Antibody mutations at a mixed greasy and charged surface of toxin YoeB

The target is YoeB, the bacterial toxin of a toxin-antitoxin pair. The site chosen on it poses a mixed chemical problem. Greasy side chains (Leu6, Phe39, Trp56, Leu71, Ile76) lie close to charged ones (Asp40, Lys49, Asp72, Glu74) and to polar loop residues such as Ser53 and Asn73. A binder has to cover the first group while giving the others suitable partners. The binder here is an antibody Fv. Its residues carry the prefix HC (heavy chain) or LC (light chain); residues without a prefix belong to the target. Numbering runs sequentially along each chain.

Every structure and binding effect described here is computed by a model, not measured in an experiment, and whether any of these designs really binds is unknown.

Target sequence: MKISFLEDGWHDYLYWQTQDKKTLKRINQIIKDIQRNPFDGIGKPEPLKFDLSGLWSRRINQEHRLIYQVLDNEIIIIQCRYHY

Starting design, the first current lead: VH: QVQLQQSDAELVKPGASVKISCKASGYVFKYDLAHWAKQKPEQGLEWIGYIFPYRGTAKYNEKFKGKATLTADKSSSTAYMQLNSLTSEDSAVYFCKRTNSPHWGQGTTLTVSS VL: DIQMTQSPASLSVSVGETVTITCRASENVQKLLAWYQQKQGKSPQLLVYAASYLADGVPSRFSGSGSGTQYSLKINSLQSEDFGSYYCQHGKGTPYTFGGGTRLEIK

Predicted structure:
Amino acid sequence: MKISFLEDGWHDYLYWQTQDKKTLKRINQIIKDIQRNPFDGIGKPEPLKFDLSGLWSRRINQEHRLIYQVLDNEIIIIQCRYHY
Amino acid sequence: QVQLQQSDAELVKPGASVKISCKASGYVFKYDLAHWAKQKPEQGLEWIGYIFPYRGTAKYNEKFKGKATLTADKSSSTAYMQLNSLTSEDSAVYFCKRTNSPHWGQGTTLTVSS
Amino acid sequence: DIQMTQSPASLSVSVGETVTITCRASENVQKLLAWYQQKQGKSPQLLVYAASYLADGVPSRFSGSGSGTQYSLKINSLQSEDFGSYYCQHGKGTPYTFGGGTRLEIK
């Protein structure tokens, strides 16, 4: 299962790499769980609505969400900072 | 407000090509898949394929490979579907849609007539 | 390809009745299933996504359920505006095939 970061997702990932290693570890755990099962698992997977319809979220913590899209054999990380 | 505005109906001859447009507004076009579907009169829906505008990459139903070509222009938030080598079997209403969205385009009727 | 078998193909019912439409997938689609309503001459409209999430603006008399290979759309207390065609579609992988449709007509 290929993992790809879009520009915002990569910027968010680098932010966590320098600012908060606990949050980065949580993000890495979530990404591994998504690779195992994109639609069920940790972080309360939810399909998103409205202007983000077609995307999925996982809860990083109370303030932050990981937003991703599932393609055939690929997970695309759209964003992993802030709440949508 | 989310809106998908498709180009007008087309009347064309067999063997021709057409390009149907789907102009999006009210959402982040480049991050969502633009899907296309075909519906013949009084019949069901067929999924044609999608375009991922951020990358410009498309996936097709095998049935429509060679018939349909999907593209997108991120700067104008517009998805396109070109249909080639038209026959009467291509006469249908064609819809664009987002993945799990209540918003579909209004449909573009294609009539292929000799 | 994942085939979607939708039943019944048509149904003639009266206002106020409760109806259930089913879709069976040829393999597990992991609740990645949507339901659409299409009125004659109009675009389809999303009713349910991810098997059981009701789209905004859809009346609560509609509900979706199911898992694995078996999914249902239920309409309680049918209203006159509910007549039309209904389609399921899976989202488990390409091609994202539709069910054959169910035409719901006034008895």

1. Candidate 1 carries four mutations: HC p.Tyr54Asn, HC p.Arg98Asn, LC p.Tyr49Gln and LC p.Asp56Ala. In the current lead, HC Tyr54 (CDR-H2) packs against Leu6 and its side chain hydrogen-bonds to the backbone of Glu7. HC Arg98 (CDR-H3) has no steady contact. LC Tyr49 (framework) lies against Pro47 and Lys49, and LC Asp56 (CDR-L2) pairs with Lys49 and touches Phe50. Can smaller side chains do this work? Result: the candidate underperforms the current lead in silico by a wide margin, and the lead stays. The model finds no reliable placement for it. Two large aromatic side chains become smaller polar ones, which probably costs packing, but the blame cannot be divided among four mutations.

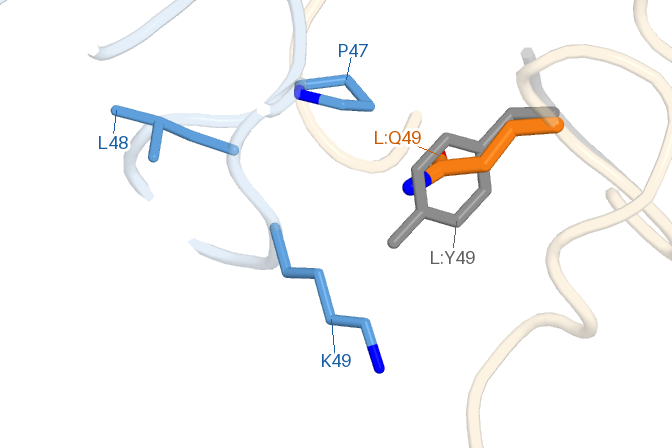
Close-up of LC p.Tyr49Gln laid onto the earlier design's pose, with the old side chain gray, the new one orange and target residues Pro47, Leu48 and Lys49 blue. These views use one predicted model apiece and draw its polar contacts as dashes; a bond that most other predictions lack is treated as absent in the text.

2. Candidate 2 combines HC p.Val28Ile, HC p.Ser101Ile, LC p.Gly91Asn and LC p.Gly93Tyr. HC Val28 (CDR-H1) and LC Gly91 (CDR-L3) touch nothing steadily; HC Ser101 (CDR-H3) grazes Ser53, and LC Gly93 (CDR-L3) grazes Asp72. What do larger side chains do here? Result: the candidate is predicted to improve binding and becomes the current lead. The pose shifts. HC Ile28 now forms a backbone-to-backbone hydrogen bond with Asp51, and HC Ile101 packs against Gly54. LC Asn91 still has no steady contact, and LC Tyr93 only grazes Asp72 and Asn73. Elsewhere, HC Arg98 hydrogen-bonds to Ser53 and HC Tyr31 reaches Leu55, while LC Asp56 leaves Phe50. The net gain in contacts may explain the result, though no single mutation can be credited.

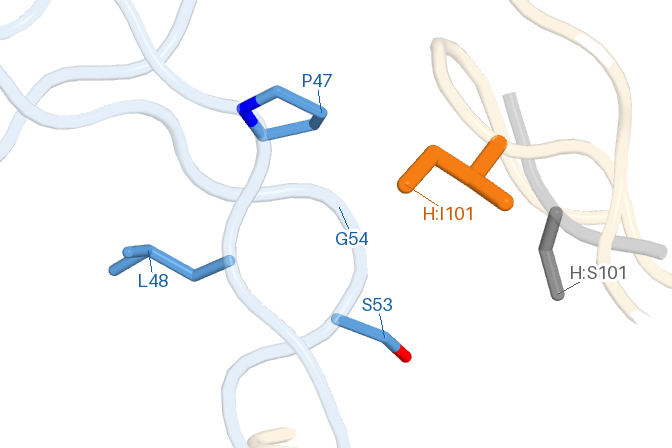
Close-up of HC p.Ser101Ile, with the old binder laid onto the new pose, near target residues Pro47, Leu48, Ser53 and Gly54.

3. Candidate 3 has one mutation, LC p.Leu32Val. LC Leu32 (CDR-L1) packs against Phe39 and Val70. Does trimming it matter? Result: predicted affinity is essentially unchanged, and the current lead stays. LC Val32 keeps Phe39 but gives up Val70, while LC Asp56 regains its salt bridge with Lys49. Both side chains are greasy, so the shorter one probably still suits Phe39.

4. Candidate 4 joins HC p.Asp32Thr, LC p.Leu32Phe and LC p.Lys92Tyr. HC Asp32 (CDR-H1) grazes Gln69 and Leu71, LC Leu32 packs against Phe39 and Val70, and LC Lys92 (CDR-L3) shares a backbone-to-backbone hydrogen bond with Asn73. Is extra aromatic surface useful on the light chain? Result: the candidate is predicted to impair binding, and the lead is kept. LC Phe32 does pack against Met1, Pro38 and Phe39, but LC Tyr92 only skims Asp72 and Asn73, and HC Thr32 skims Gln69. HC Tyr31 gains a backbone hydrogen bond to Gln69. Meanwhile HC Tyr50 and HC Lys59 both lose Asp72. Leaving that negative charge without its lysine partner is a likely part of the cost.

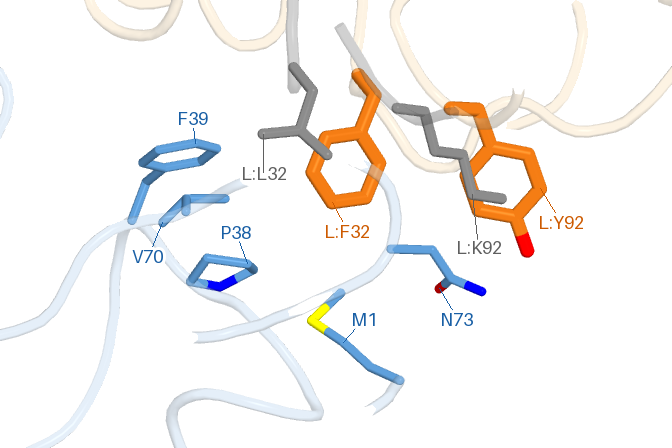
Close-up of LC p.Leu32Phe and LC p.Lys92Tyr with target residues Met1, Pro38, Phe39, Val70 and Asn73.

5. Candidate 5 introduces HC p.Phe52Asn, HC p.Asn100Asp, LC p.Gln30Asp and LC p.Thr94Gly. HC Phe52 (CDR-H2) packs against Leu71 and Ile76. HC Asn100 (CDR-H3) hydrogen-bonds to Gln69 and to the backbone of Val70. LC Gln30 (CDR-L1) brushes several residues around Phe39, and LC Thr94 (CDR-L3) uses its backbone to hydrogen-bond Asp72. How does the site receive this more polar set? Result: predicted affinity decreases sharply, with no dependable pose, so the lead stands. A polar asparagine is probably a poor match for greasy Leu71 and Ile76, although the other three mutations may share the blame.

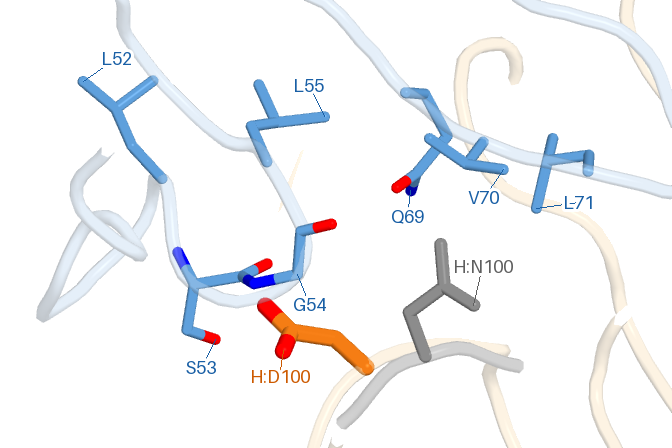
Close-up of HC p.Asn100Asp laid onto the earlier design's pose, with target residues Leu52, Ser53, Gly54, Leu55, Gln69, Val70 and Leu71.

6. Candidate 6 tests HC p.Ile28Val, HC p.Asn100Leu and LC p.Asn91Gly. HC Ile28 holds its backbone bond with Asp51, HC Asn100 its hydrogen bonds to Gln69 and Val70, and LC Asn91 nothing steady. Can a greasy residue replace HC Asn100? Result: the candidate falls far short of the current lead in silico and is not carried forward. The binder adopts a different pose, in which HC Leu100 packs against Leu55, HC Val28 has no steady contact and LC Gly91 grazes Leu52 and Ser53. Leucine's side chain cannot hydrogen-bond, a likely contributor, though the mutations are not separated.

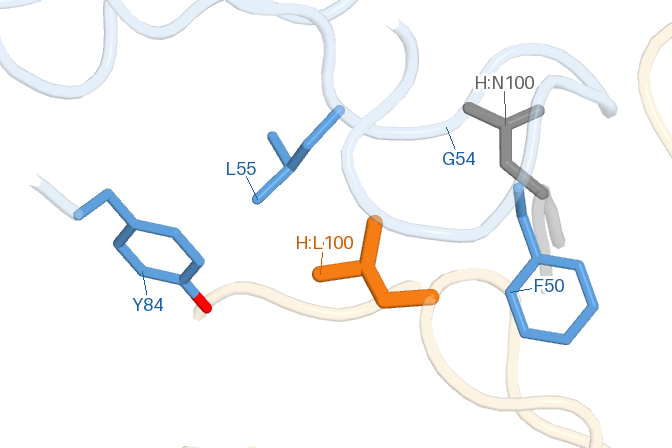
Close-up of HC p.Asn100Leu, with the old binder laid onto the new pose, near target residues Phe50, Gly54, Leu55 and Tyr84.

7. Candidate 7 makes a single change, HC p.Tyr54Leu. In the current lead, HC Tyr54 packs against Leu6. Is its aromatic ring needed? Result: the candidate performs about as well as the current lead in silico, which remains in place. HC Leu54 only grazes Leu6. HC Tyr31 gains a backbone hydrogen bond to Gln69 but loses Leu55, and HC Ile101 loses Gly54. Leucine is still greasy, which may be enough beside Leu6.

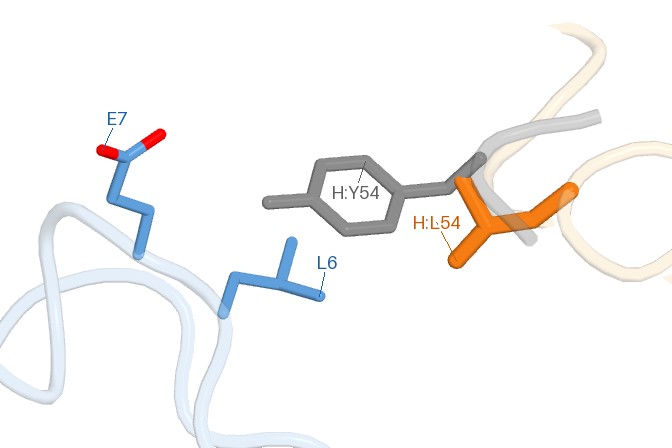
Close-up of HC p.Tyr54Leu with target residues Leu6 and Glu7.

8. Candidate 8 brings together HC p.Leu33Tyr, HC p.Phe52Met, HC p.Arg98Gly and LC p.Tyr49Ile. HC Leu33 (CDR-H1) packs against Leu71, and HC Phe52 against Leu71 and Ile76. HC Arg98 hydrogen-bonds to the side chain and backbone of Ser53, and LC Tyr49 lightly touches Pro47 and Trp56. Will the interface absorb all four? Result: binding is predicted to be much impaired, no trustworthy pose emerges, and the lead is unchanged. Glycine has no side chain with which to replace the arginine's hydrogen bonds, one plausible cause among four.

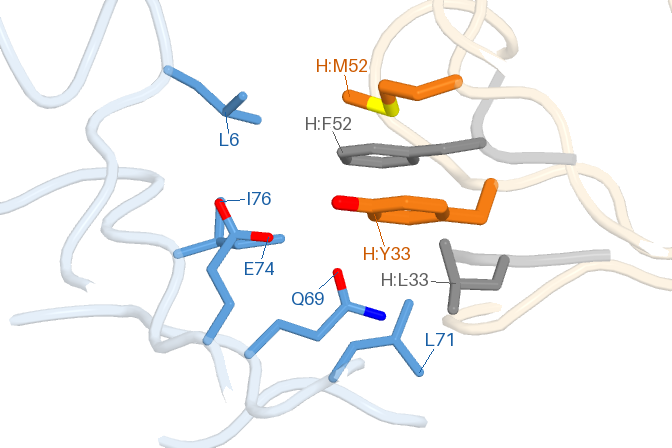
Close-up of HC p.Leu33Tyr and HC p.Phe52Met with target residues Leu6, Gln69, Leu71, Glu74 and Ile76.

9. Candidate 9 contains HC p.Ile28Gln, HC p.Asp32Trp, LC p.Leu32Phe and LC p.Tyr53Leu. HC Ile28 bonds through its backbone to Asp51, HC Asp32 grazes Gln69 and Leu71, and LC Leu32 packs against Phe39 and Val70. LC Tyr53 (CDR-L2) hydrogen-bonds to the backbone of Phe39 and packs against Pro47 and Trp56. What follows from reshaping both chains? Result: the candidate trails the current lead by a large predicted margin and is dropped. Its placement cannot be trusted. LC Leu53 cannot supply the tyrosine's side-chain hydrogen bond, which may matter, but the other changes are equally open to suspicion.

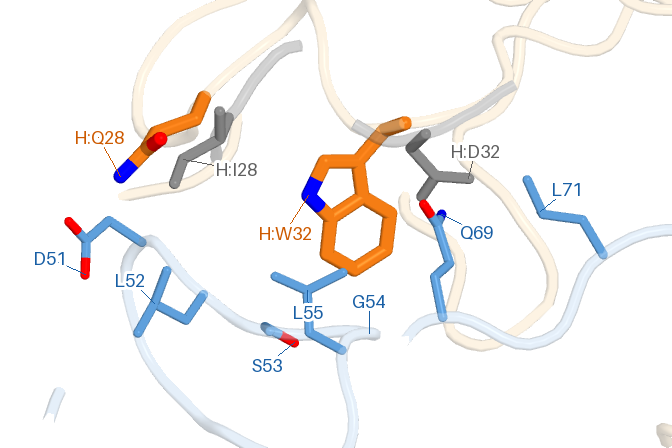
Close-up of HC p.Asp32Trp and HC p.Ile28Gln with target residues Asp51, Leu52, Ser53, Gly54, Leu55, Gln69 and Leu71.

10. Candidate 10 pairs HC p.Phe52Leu and HC p.Ile101Ser with LC p.Lys31Tyr. HC Phe52 covers Leu71 and Ile76, HC Ile101 packs against Gly54, and LC Lys31 (CDR-L1) skims Phe39. Is leucine large enough at HC 52? Result: predicted affinity drops steeply, again without a reliable pose, and the current lead holds. Leucine is greasy but smaller than phenylalanine, so it may cover less of Leu71 and Ile76; the two accompanying mutations leave this unproven.

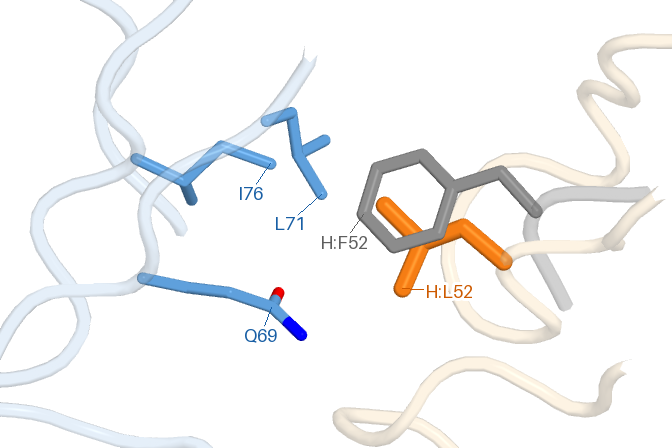
Close-up of HC p.Phe52Leu with target residues Gln69, Leu71 and Ile76.

11. Candidate 11 applies HC p.Ile28Val, HC p.Ile101Ser, LC p.Leu32Val and LC p.Tyr93Gly. HC Ile28 bonds to the backbone of Asp51, HC Ile101 packs against Gly54, LC Leu32 against Phe39 and Val70, and LC Tyr93 grazes Asp72 and Asn73. Can these positions all be trimmed together? Result: the candidate greatly underperforms in silico, leaving the lead as it was. The pose shifts. HC Val28 and LC Gly93 have no steady contact, HC Ser101 grazes Ser53, and LC Val32 keeps Phe39. HC Tyr27 gains Asp51 and LC Thr94 hydrogen-bonds to Asp72, but HC Tyr31 loses Leu55, HC Tyr50 its hydrogen bond to Asp72, and HC Thr99 its packing on Leu71. Lost packing is a likely factor; LC p.Leu32Val, neutral alone, is an unlikely culprit.

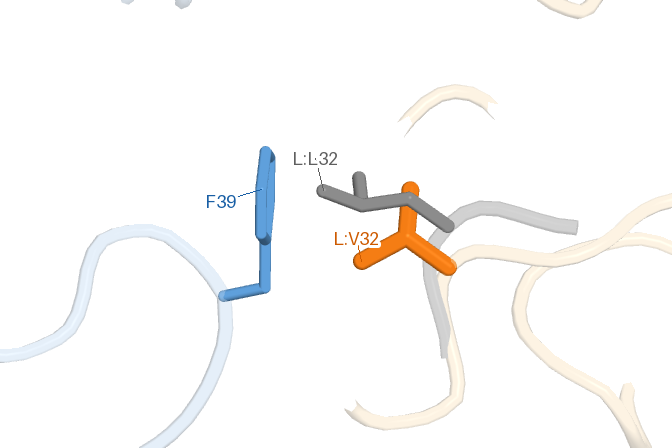
Close-up of LC p.Leu32Val, with the old binder laid onto the new pose, near target residue Phe39.

12. Candidate 12 unites HC p.Gly56Asp, LC p.Leu32Val and LC p.Tyr96Asn. HC Gly56 (CDR-H2) has no steady contact, and LC Leu32 packs against Phe39 and Val70. LC Tyr96 (CDR-L3) packs against Asp72 and hydrogen-bonds to its side chain and backbone. Is LC Tyr96 worth keeping? Result: the candidate outperforms the current lead in silico by a wide margin and replaces it. Neither HC Asp56 nor LC Asn96 makes a steady contact, and LC Val32 packs against Phe39. LC Lys92 now packs against Met1 and hydrogen-bonds to Asn73, while HC Tyr31 loses Leu55. These contacts do not readily explain so large a gain. Since LC p.Leu32Val is neutral alone, the gain probably depends on the other two mutations or on the combination.

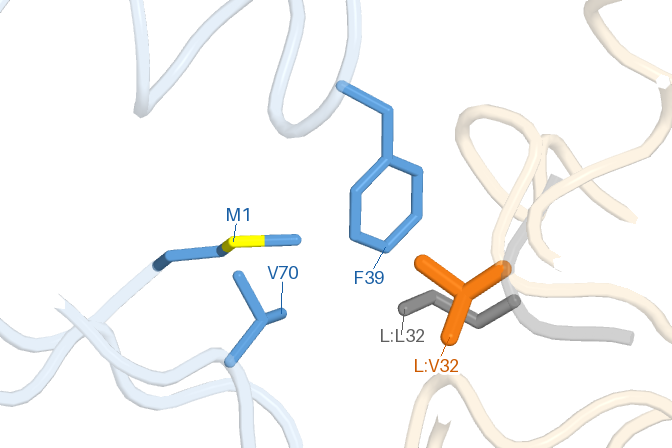
Close-up of LC p.Leu32Val with target residues Met1, Phe39 and Val70.

13. Candidate 13 includes HC p.Arg98Asn, HC p.Asn100Asp, LC p.Tyr53Glu and LC p.Asp56Ser. HC Arg98 hydrogen-bonds to Ser53, side chain and backbone, and HC Asn100 to the backbone of Val70. LC Tyr53 bonds to the backbone of Phe39 and packs against Pro47 and Trp56; LC Asp56 currently has no steady contact. Do these swaps preserve the interface? Result: the candidate is predicted to impair binding severely, no confident placement is found, and the lead survives. A charged glutamate is probably ill suited to Pro47 and Trp56, though its share of the loss is unknown.

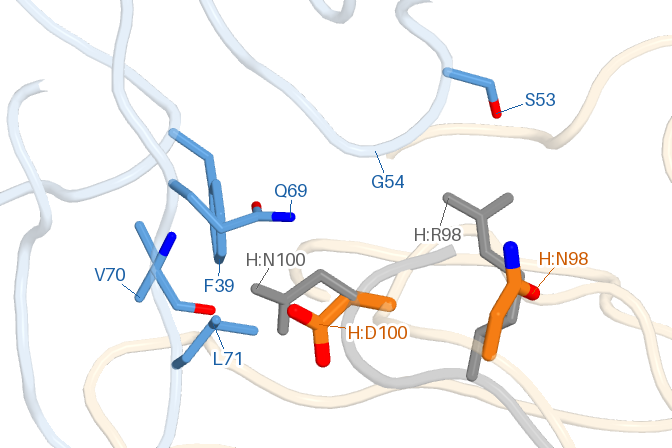
Close-up of HC p.Asn100Asp and HC p.Arg98Asn laid onto the earlier design's pose, with target residues Phe39, Ser53, Gly54, Gln69, Val70 and Leu71.

14. Candidate 14 has the lone mutation HC p.Gly26Leu. HC Gly26 (CDR-H1) just grazes Phe50 and Asp51. Does a greasy side chain gain a foothold? Result: no meaningful change in predicted affinity, so the current lead is retained. HC Leu26 grazes the same two residues plus Ser53, and HC Asn100 gains packing on Gly54. Without a firm contact of its own, the new side chain probably has little influence.

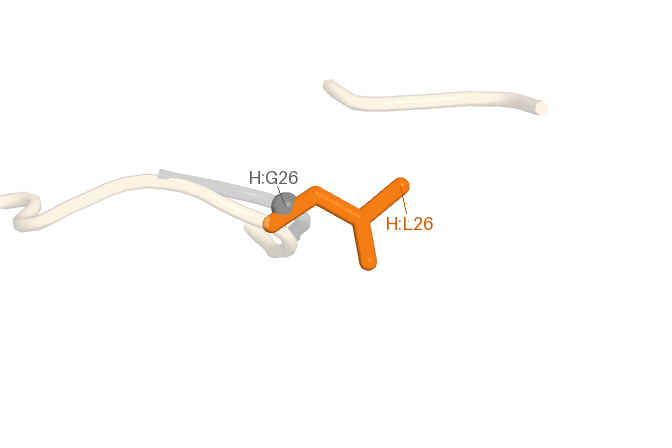
Close-up of HC p.Gly26Leu, with no target residue close enough to be drawn.

15. Candidate 15 alters only the heavy chain: p.Ile28Val, p.Pro53Thr, p.Asn100Ser and p.Ile101Ser. HC Ile28 now grazes Asp51, Leu52 and Leu55, HC Pro53 (CDR-H2) touches nothing steadily, HC Asn100 hydrogen-bonds to the backbone of Val70, and HC Ile101 packs against Gly54. Can smaller residues sustain this side? Result: predicted affinity falls heavily, and the candidate is set aside. None of the four new residues has a steady contact. HC Arg98 also loses Ser53, and HC Thr99 loses Leu71. HC Tyr27 gains Asp51, HC Phe29 gains Leu55, and LC Asp56 pairs with Lys49, evidently without making up the difference. The loosened CDR-H3 contacts are the likeliest reason.

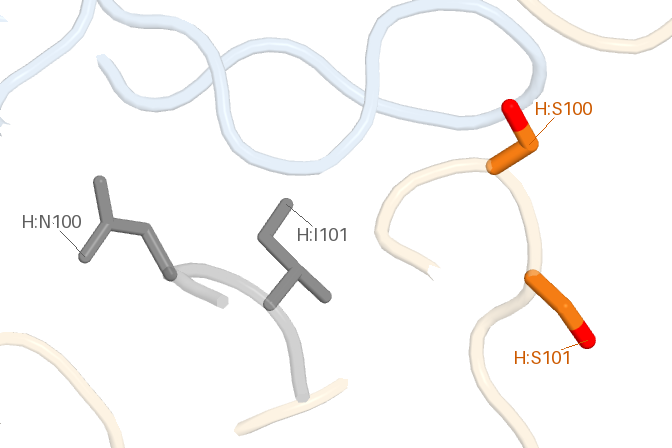
Close-up of HC p.Asn100Ser and HC p.Ile101Ser, with the old binder laid onto the new pose and no target residue close enough to be drawn.

16. Candidate 16 merges HC p.Ile28Met, HC p.Leu33Lys, LC p.Gln30Phe and LC p.Lys31Asn. HC Ile28 grazes Asp51, Leu52 and Leu55, while HC Leu33 packs against Leu71. LC Gln30 hydrogen-bonds to the backbones of Gln35 and Arg36 and packs against Pro38, and LC Lys31 forms a salt bridge with Asp40. What happens when charge and grease trade places? Result: the candidate is far behind the current lead in silico, with no dependable pose, and the lead persists. Uncharged LC Asn31 cannot form the salt bridge with Asp40, a probable but not isolated loss.

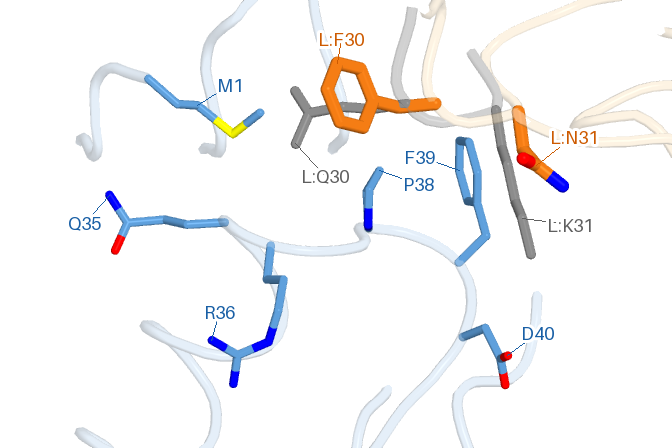
Close-up of LC p.Gln30Phe and LC p.Lys31Asn with target residues Met1, Gln35, Arg36, Pro38, Phe39 and Asp40.

17. Candidate 17 mixes HC p.Gly26Phe, HC p.Arg98Asn and LC p.Tyr53Asn. HC Gly26 grazes Phe50 and Asp51, HC Arg98 hydrogen-bonds to Ser53, and LC Tyr53 bonds to the backbone of Phe39 while packing against Pro47 and Trp56. Can asparagine serve at both polar contacts? Result: binding is predicted to be impaired, and the current lead remains. HC Asn98 has no steady contact, LC Asn53 merely grazes Trp56, and HC Phe26 still only grazes Phe50 and Asp51. LC Lys92 also loses Met1. Asparagine is smaller than either residue it replaces, which probably costs both sets of contacts.

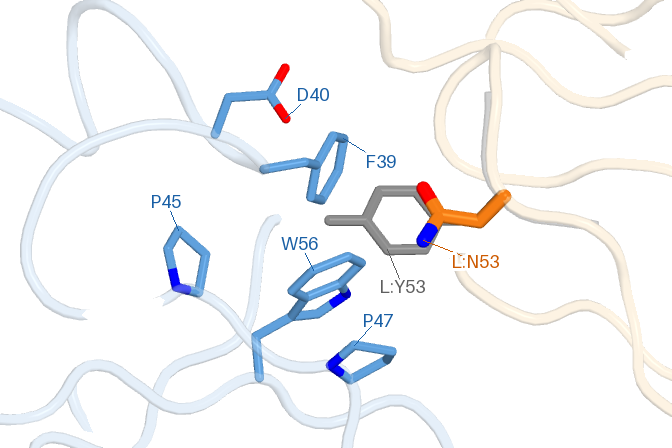
Close-up of LC p.Tyr53Asn with target residues Phe39, Asp40, Pro45, Pro47 and Trp56.

18. Candidate 18 consists of HC p.Pro102Ala alone. HC Pro102 (CDR-H3) has no steady contact with the target. Can such a residue still matter? Result: the candidate is predicted to improve binding and becomes the current lead. HC Ala102 touches nothing steadily either. HC Tyr31 regains Leu55 while HC Ile101 gives up Gly54, an exchange that does not clearly explain the gain. Alanine restricts the backbone less than proline, so the loop may settle differently.

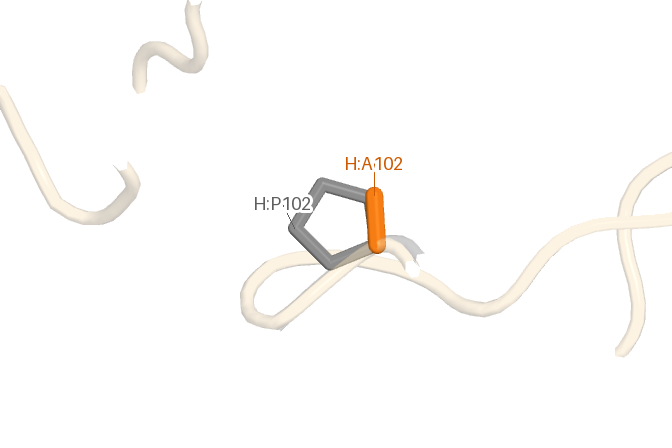
Close-up of HC p.Pro102Ala, with no target residue close enough to be drawn.

The best design overall is candidate 18, predicted to be far better than the starting design. It carries HC p.Val28Ile, p.Gly56Asp, p.Ser101Ile and p.Pro102Ala, with LC p.Leu32Val, p.Gly91Asn, p.Gly93Tyr and p.Tyr96Asn.

Final design: VH: QVQLQQSDAELVKPGASVKISCKASGYIFKYDLAHWAKQKPEQGLEWIGYIFPYRDTAKYNEKFKGKATLTADKSSSTAYMQLNSLTSEDSAVYFCKRTNIAHWGQGTTLTVSS VL: DIQMTQSPASLSVSVGETVTITCRASENVQKVLAWYQQKQGKSPQLLVYAASYLADGVPSRFSGSGSGTQYSLKINSLQSEDFGSYYCQHNKYTPNTFGGGTRLEIK

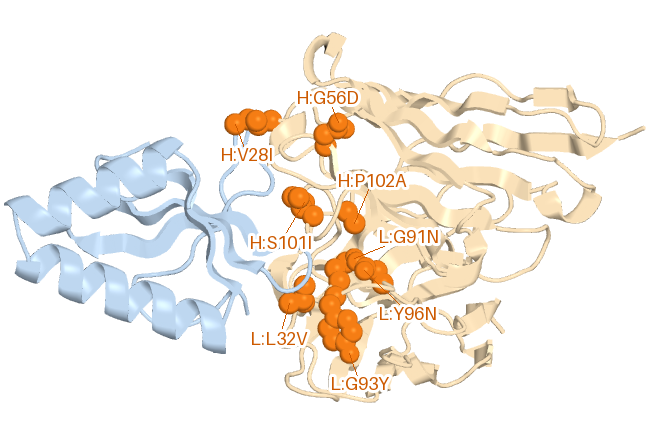
The whole final complex, with the target pale blue, the binder pale orange and the side chains that differ from the start shown as orange spheres.

What this target wants from a binder

On the heavy chain, the predictions favor greasy side chains over the Leu6, Leu71 and Ile76 surface: Leu at HC 33 and Phe at HC 52. Every replacement tried at those two positions sits in a far weaker candidate, though always with other mutations. HC 54 is more forgiving, since Leu alone matches Tyr. In CDR-H3, Arg at HC 98 and Asn at HC 100 supply hydrogen bonds to Ser53 and Val70, and no group replacing either one succeeds. HC Arg55 and HC Lys59 pair with Glu74 and Asp72 in the final model; neither is mutated here, so their value is inferred from charge.

On the light chain, Tyr at LC 53 looks important beside Phe39, Pro47 and Trp56, and Tyr at LC 49 covers the last two. Gln at LC 30 and Lys at LC 31 suit the polar backbone and Asp40 nearby. At LC 32, Val alone is as good as Leu, while Phe appears only in weaker groups.

The predictions advise against placing polar or charged side chains on the greasy patches, and against removing the partners of Ser53, Asp40 or Asp72. Even so, contacts are an incomplete guide: the group that removes LC Tyr96 from Asp72 gains greatly, and HC p.Pro102Ala helps without touching the target. Where mutations arrive together, testing them singly would be the way to learn which one matters.